User: The target is a bacterial DUF2442 domain-containing protein: MIPKVEQVYPCDDYKIYLYFNDGKVKLYDASHLIEKGVFQKLKDKDFYKERCTVLNNTLAWDLSGNYDPTDCLDLDPLELYKNSIEVADPLEKARLM

The starting antibody Fv is: VH: QVQLKESGPGLVAPSQSLSITCTVSGFSLTDSKVHWVRQPPGKGLEWLGVINFSGKTFYNSALMSRLSINRDNSKSQVFLKLNSLQTDDTAIYYCARDRFFGTPYLDYWGQGTLVTVSA VL: DIQMTQSPASLSASVGETVTITCRASENIYSVLAWYQHKQGKSPQLLVYNAYRLAEGVPSRFSGSGSGTQFSLKINSLQPEDFGSYYCQHGNYKSATFGGGTKLEIK

This is the structural model for those sequences.
């Protein structure tokens, strides 16, 4: 199965929860990306949180303002899958209480 | 469990202002966006505006001169204000949650509150 | 501003039939489209996001398809609870637009 990201949830500390097509939730640390080339745009926290989305079946930030999949910053979903840590779904906290 | 509930005035006179409170539970306003949508009688859904997780607001351009959205994170409340009411502002008003960062998909909605603008 | 045009405006069908509702965008919106169900007296409910992804708890008889400017919602084997209104919706970080709606009525 080729990993595909279905949903993302970016946190303020550049940790990003990734929801994969196999039902797993993984935590990706993007903090080292912000020093690298075009990803330096992520230092703008408004851009980082407002443009964060799923494009090309992976974690992306929209550059176009209209979700053009050819005009975004995106990451290889296989590398995200390998390099992220499996975690519990942070958005399920209300269901247990 | 995620819940949103609108509380509004019911009946309002023309030229006055409308104020509606959306009280949320089961999520934090700093982790989500909240949108306002209305439905006039016999008509479709009309998007009004959004307040994002950092408190920044965006509005339907047709209404932006009359509309404001604010929030109080400590009370888990979002507020809609619409000034200079006309009878065609009669509608069911909804607040809805958006946790699809970057793309506005409204996954939980309040029950709605009817506001009637009539002399 | 992007315009969303739904068709048909209303549709009658029987339980067990398969129906398709369409939505056209005035310009390329890629796959950034959602579908909602709205029954009289209830709140709207998200059915499909990202053009083809089913929301949590939505039955597999619903499916979305399309990209660019043409999109469809298909409901296989209609159930009594599927009758109501359906809306498509597009948006970005600062705006959203609904289609005009399609009313699905029991024959």
């Amino acid at each position: 199965m080729i990993p595909k990201v279905e949903q993302v949830y970016p946190c303020d500390d550049y940790k990003i929860y990734l929801y994969f097509n196999d039902g797993k939730v993984k935590l990706y640390d993007a903090s080292h990306l912000i020093e690298k080339g075009v990803f330096q745009k992520l230092k703008d926290k408004d851009f980082y949180k407002e443009r964060c989305t799923v494009l090309n079946n992976t974690l992306a930030w929209d550059l176009s303002g209209n979700y053009d999949p050819t005009d975004c910053l995106d990451l290889d979903p296989l590398e995200l899958y390998k390099n992220s840590i499996e975690v519990a779904d942070p958005l399920e906290k209300a269901r247990l209480m | 469990q995620v819940q949103l509930k609108e509380s509004g005035p019911g009946l309002v006179a023309p030229s006055q202002s409308l104020s509606i409170t959306c009280t949320v539970s089961g999520f934090s306003l700093t982790d989500s966006k909240v949108h306002w949508v209305r439905q006039p009688p016999g008509k479709g859904l009309e998007w009004l505006g959004v307040i994002n997780f950092s408190g920044k607001t965006f509005y339907n351009s047709a209404l932006m001169s009359r509309l404001s959205i604010n929030r109080d994170n400590s009370k888990s409340q979002v507020f809609l204000k619409l000034n200079s009411l006309q009878t065609d502002d009669t509608a069911i008003y909804y607040c809805a949650r958006d946790r699809f960062f970057g793309t506005p998909y409204l996954d939980y909605w309040g029950q709605g509150t009817l506001v009637t603008v009539s002399a | 501003d992007i315009q969303m045009t739904q068709s048909p405006a209303s549709l009658s069908a029987s339980v067990g039939e398969t129906v398709t509702i369409t939505c056209r965008a005035s310009e390329n919106i890629y796959s950034v489209l959602a579908w909602y169900q709205h029954k009289q007296g209830k709140s709207p409910q998200l059915l499909v996001y990202n053009a083809y992804r089913l929301a949590e708890g939505v039955p597999s008889r619903f499916s979305g398809s399309g990209s660019g400017t043409q999109f469809s919602l298909k409901i296989n084997s209609l159930q009594p609870e599927d009758f109501g209104s359906y809306y498509c919706q597009h948006g970005n970080y600062k705006s959203a637009t609904f289609g005009g709606g399609t009313k699905l009525e029991i024959k």

Model: All structures and binding effects described here are computed predictions, not laboratory measurements.

User: Numbering sequentially along the heavy (HC) and light (LC) chains, what about glutamate in place of HC Thr30 and tryptophan in place of HC Gly102?

Model: The threonine grazes target Lys49, and the glycine's backbone hydrogen-bonds to target Cys52 and Tyr67. Computed binding goes down sharply, with no reliable pose. The bulky tryptophan may crowd this close backbone approach.

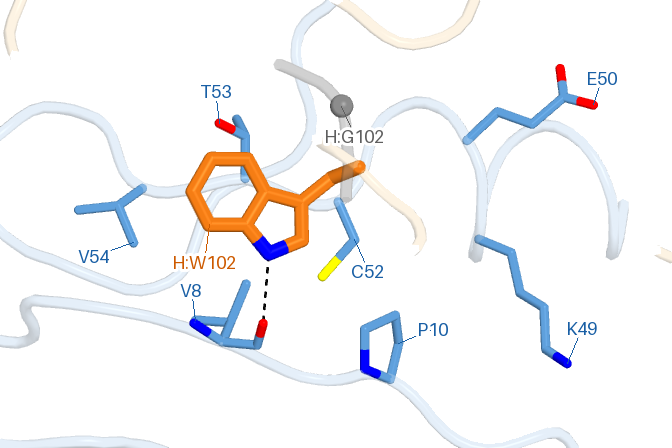
Tryptophan in place of HC Gly102 near target Cys52, with old side chains gray, new orange and target residues blue. In every panel, a dashed line is a polar contact in that particular model; the discussion ignores those that don't recur across predictions.

User: What about serine in place of HC Phe101, glutamine in place of HC Thr103 and tryptophan in place of LC Tyr93?

Model: The phenylalanine rests against target Tyr9 and Pro10, while the other two hold target Tyr67. The step is predicted to be neutral. New hydrogen bonds reach target Cys52, Thr53 and Val54, perhaps offset by those lost to Glu50 and Gly65.

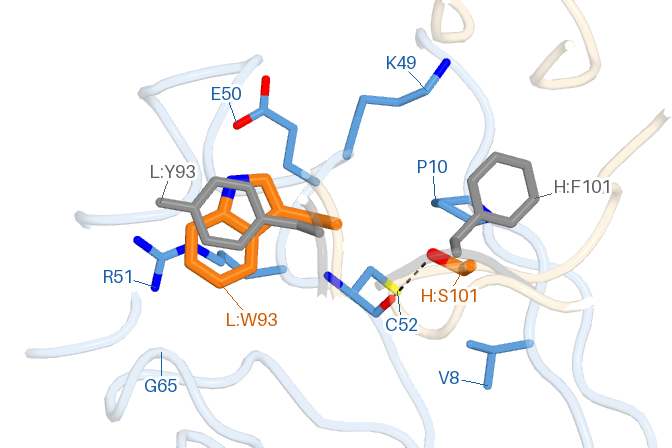
HC Ser101 and LC Trp93 near target Pro10 and Arg51.

User: And threonine in place of LC Asn92, with isoleucine in place of LC Tyr93?

Model: Both originals contact target Tyr67; the asparagine also bonds to target Gly65, and the tyrosine touches target Arg51. Predicted affinity is about unchanged. Only the Gly65 bond disappears, suggesting it is dispensable.

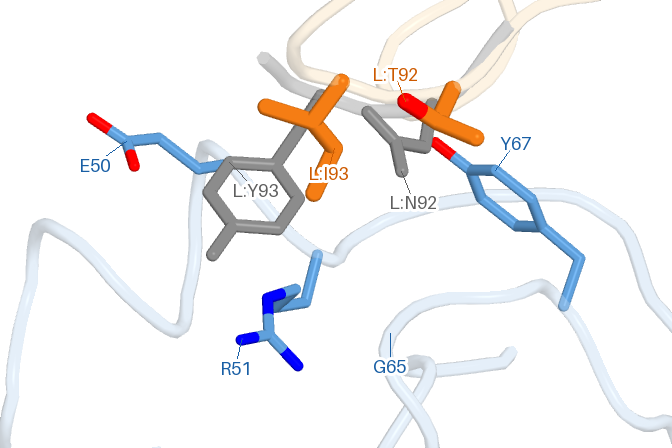
LC Thr92 and Ile93 near target Arg51 and Tyr67.

User: Histidine in place of HC Arg99, isoleucine in place of HC Phe101 and tryptophan in place of LC Asn92?

Model: These positions touch the target around Leu91, Pro10 and Tyr67, respectively. The variant is predicted to bind far worse. Its placement is uncertain, so contacts cannot explain why.

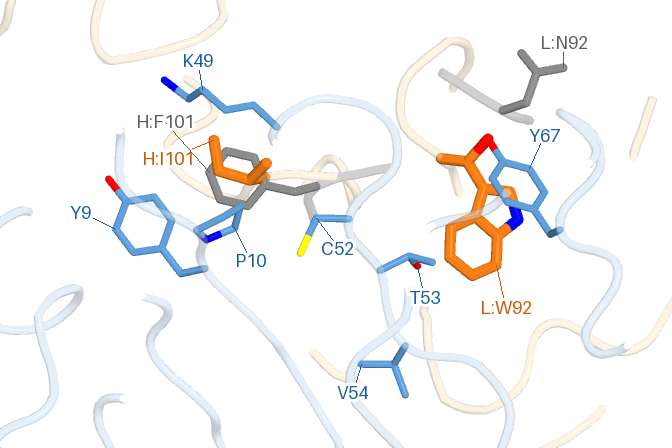
HC Ile101 and LC Trp92 near target Pro10 and Tyr67.

User: How about leucine in place of HC Arg99 and lysine in place of LC Tyr93?

Model: The arginine meets target Leu91, and the tyrosine target Arg51 and Tyr67. The pair is far inferior by the score, without a dependable pose. Target Arg51 might repel the lysine.

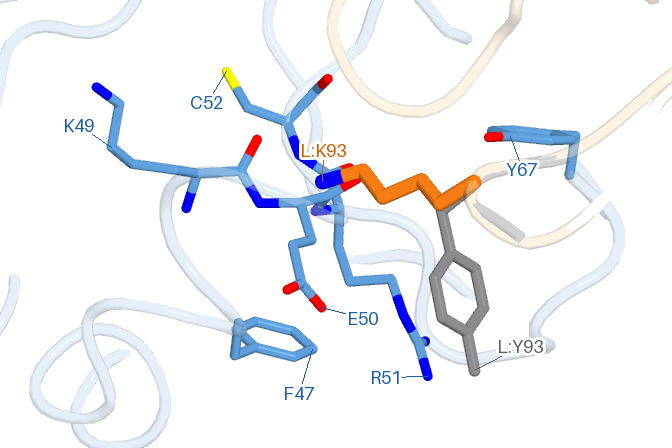
LC Lys93, overlaid on the parent's pose, near target Arg51 and Tyr67.

User: Glutamine in place of HC Asn52, valine in place of HC Arg99 and alanine in place of LC Tyr30?

Model: The asparagine bonds to target Glu50, the arginine touches target Leu91, and the tyrosine covers target Tyr67 through Pro69. Predicted affinity is much lower, and no clear pose emerges. Losing the ring's broad contact may contribute.

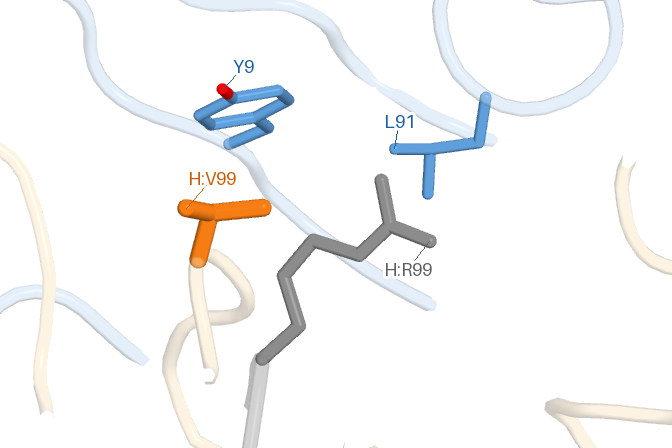
HC Val99 near target Tyr9 and Leu91.

User: What of lysine in place of HC Phe53 and leucine in place of HC Arg99?

Model: The phenylalanine lies against target Lys49 and Glu50, the arginine against target Leu91. This is predicted to be strongly deleterious, leaving the pose unresolved. Lysine may be unwelcome beside target Lys49.

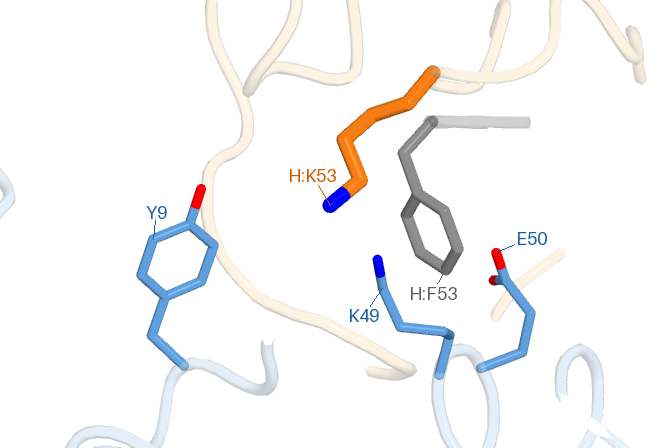
HC Lys53 near target Lys49 and Glu50.

User: Isoleucine in place of LC Asn92 and glutamine in place of LC Tyr93?

Model: Between them, the originals contact target Arg51, Gly65 and Tyr67. Computed binding goes down steeply, with no trustworthy pose to explain it. The starting design remains the parent.

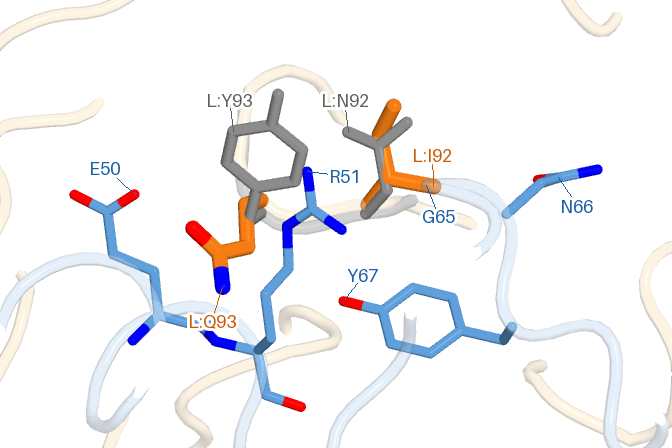
LC Ile92 and Gln93, overlaid on the parent's pose, near target Gly65 and Tyr67.

User: Tyrosine in place of HC Ser32, arginine in place of HC Asn52 and tyrosine in place of HC Phe101?

Model: The serine has no stable contact, the asparagine bonds to target Glu50, and the phenylalanine covers target Tyr9 and Pro10. Computed binding goes up greatly, making this the parent. In a shifted pose, HC Arg52 and Lys33 form salt bridges with target Glu50, taking over from HC Lys56. HC Tyr101 adds target Val8, while HC Tyr32 stays unengaged. Charge pairing and broader packing may both help.

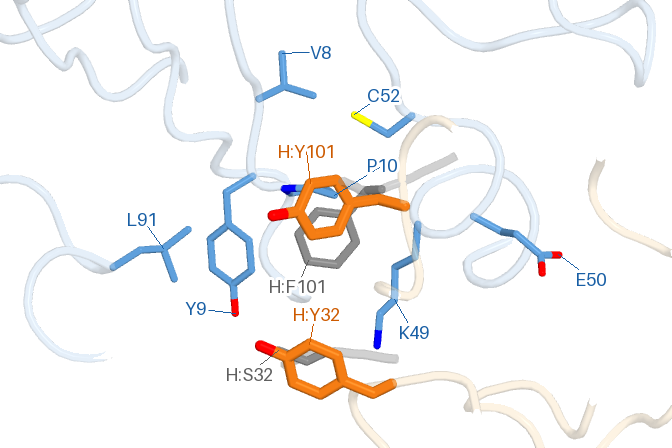
HC Tyr101 and Tyr32, shown with target Val8, Tyr9 and Pro10.

User: Aspartate in place of HC Tyr101, alanine in place of LC Val32 and aspartate in place of LC Glu56?

Model: The tyrosine spans target Val8 through Pro10, the valine meets target Tyr67, and the glutamate brushes target Arg95. Predicted affinity is far lower. The pose moves, HC Asp101 keeps only target Val8, both LC positions disengage, and HC Gly102 loses its bond to target Cys52. A short, charged side chain probably suits this nonpolar patch poorly.

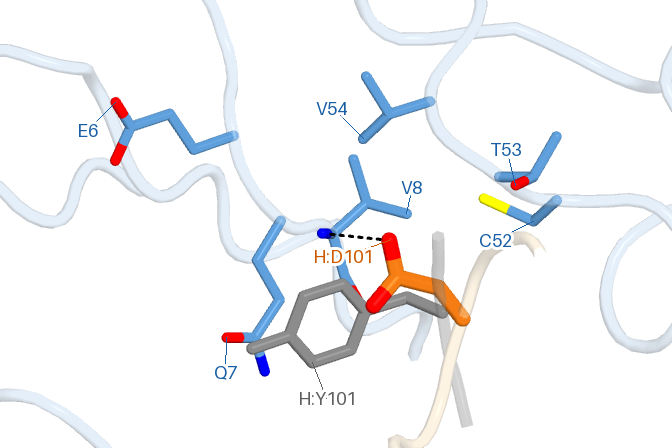
HC Asp101 near target Val8, with the parent overlaid on the new pose.

User: Tyrosine in place of HC Phe53, histidine in place of HC Ser54 and phenylalanine in place of LC Arg53?

Model: HC Phe53 leans on target Lys49 and Glu50; the serine and arginine skim target Asp46 and Glu6, respectively. The design is predicted to bind much worse. Histidine bonds to target Asp46, but HC Tyr53 loses target Glu50 and LC Phe53 makes no lasting contact. Those losses, with others along the light chain, may outweigh the gain.

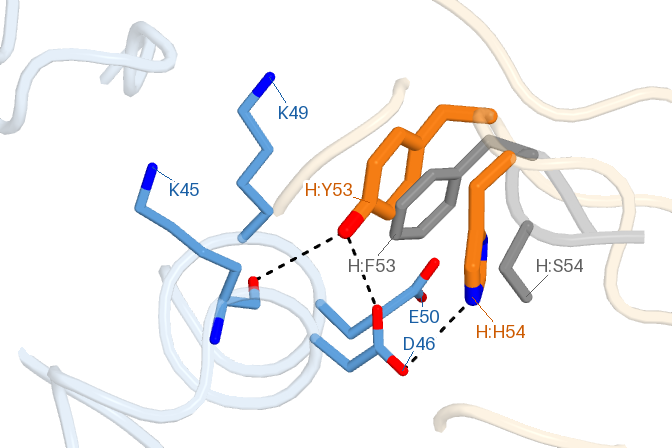
HC Tyr53 and His54 near target Asp46 and Lys49.

User: Glutamine in place of LC Tyr93 and threonine in place of LC Ser95?

Model: The tyrosine now touches target Glu50, Arg51, Gly65 and Tyr67 and bonds to Asp62; the serine is unengaged. The pair is superior by the score and becomes the parent. Glutamine keeps the Asp62 bond and adds bonds to target Tyr67 and, backbone to backbone, Gly65, which may explain the gain. Threonine stays clear. Glutamine's earlier setback may therefore reflect LC Ile92 or the different parent.

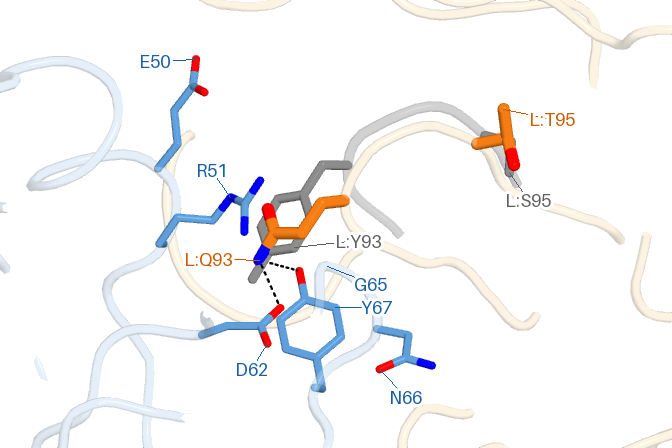
LC Gln93 and Thr95, shown with target Asp62, Gly65 and Tyr67.

User: Leucine in place of HC Arg99, asparagine in place of HC Gly102 and aspartate in place of LC Tyr52?

Model: Only the glycine has persistent contacts, its backbone bonds to target Cys52 and Tyr67. The step is predicted to be beneficial, and all three replacements carry forward. The pose shifts, and asparagine hydrogen-bonds to target Glu50, Cys52, Thr53 and Tyr67. The other two remain unengaged, so this network is the likeliest cause, though no variant isolates it.

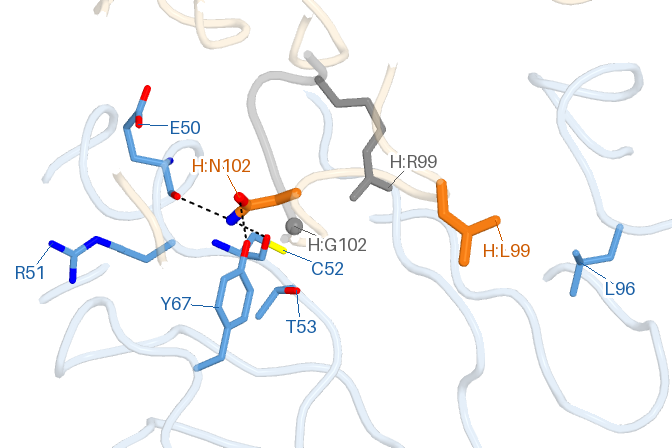
HC Asn102 and Leu99, shown with target Glu50, Cys52 and Tyr67.

User: Isoleucine in place of HC Thr103, tryptophan in place of LC Glu56 and tyrosine in place of LC Gln93?

Model: The threonine grazes target Tyr67 and the glutamate target Met97, while the glutamine bonds to target Asp62 and Gly65. Computed binding goes down markedly. Isoleucine settles against target Tyr67 and tryptophan against target Arg95 and Leu96, but the Gly65 bond vanishes, as does one from HC Asn102 to target Tyr67. Added packing apparently cannot compensate.

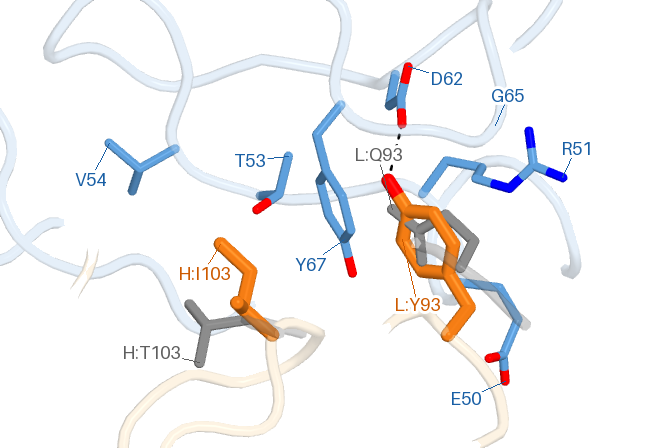
LC Tyr93 and HC Ile103 near target Gly65 and Tyr67.

User: Alanine in place of HC Phe53, arginine in place of HC Pro104 and aspartate in place of LC Glu56?

Model: The phenylalanine covers target Lys49 and Glu50, the proline meets target Tyr67, and the glutamate brushes target Met97. Predicted affinity is much lower. Only arginine keeps its contact, and HC Lys56 loses its salt bridge to target Asp46. Removing the ring plausibly loosens this edge.

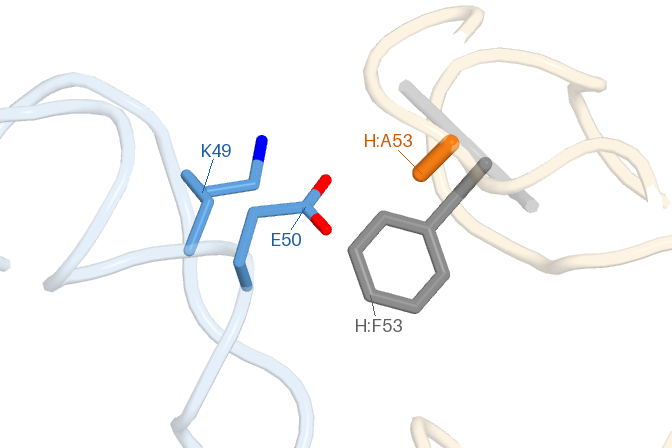
HC Ala53, shown with target Lys49 and Glu50.

User: Which design is best overall?

Model: The one carrying HC Tyr32, Arg52, Leu99, Tyr101 and Asn102 with LC Asp52, Gln93 and Thr95, predicted to bind far better than the start: VH: QVQLKESGPGLVAPSQSLSITCTVSGFSLTDYKVHWVRQPPGKGLEWLGVIRFSGKTFYNSALMSRLSINRDNSKSQVFLKLNSLQTDDTAIYYCARDLFYNTPYLDYWGQGTLVTVSA VL: DIQMTQSPASLSASVGETVTITCRASENIYSVLAWYQHKQGKSPQLLVYNADRLAEGVPSRFSGSGSGTQFSLKINSLQPEDFGSYYCQHGNQKTATFGGGTKLEIK

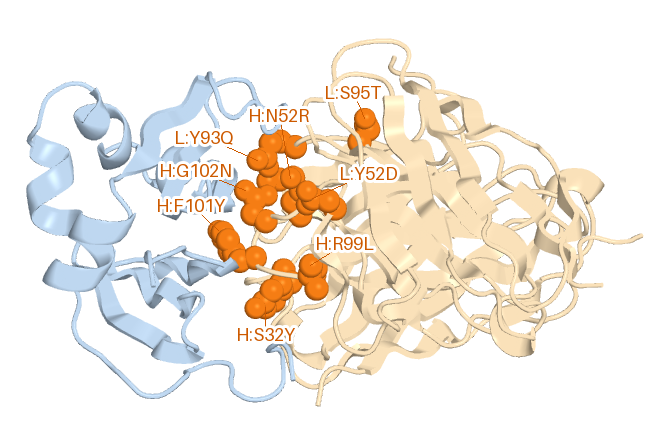
The final complex, with target pale blue, binder pale orange and replaced side chains as orange spheres.

User: What does this target want from a binder?

Model: The predictions favor arginine at HC 52 opposite target Glu50, and aromatic rings at HC 53 against target Lys49, HC 101 against target Pro10 and LC 30 against target Asp68 and Pro69. They also favor hydrogen-bonding amides: asparagine at HC 102 for the target backbone at Glu50 and Cys52, and glutamine at LC 93 for target Asp62. Because replacements come in groups, the cautions are tentative: avoid great bulk at HC 102, negative charge at HC 101, positive charge at LC 93, and giving up HC Phe53.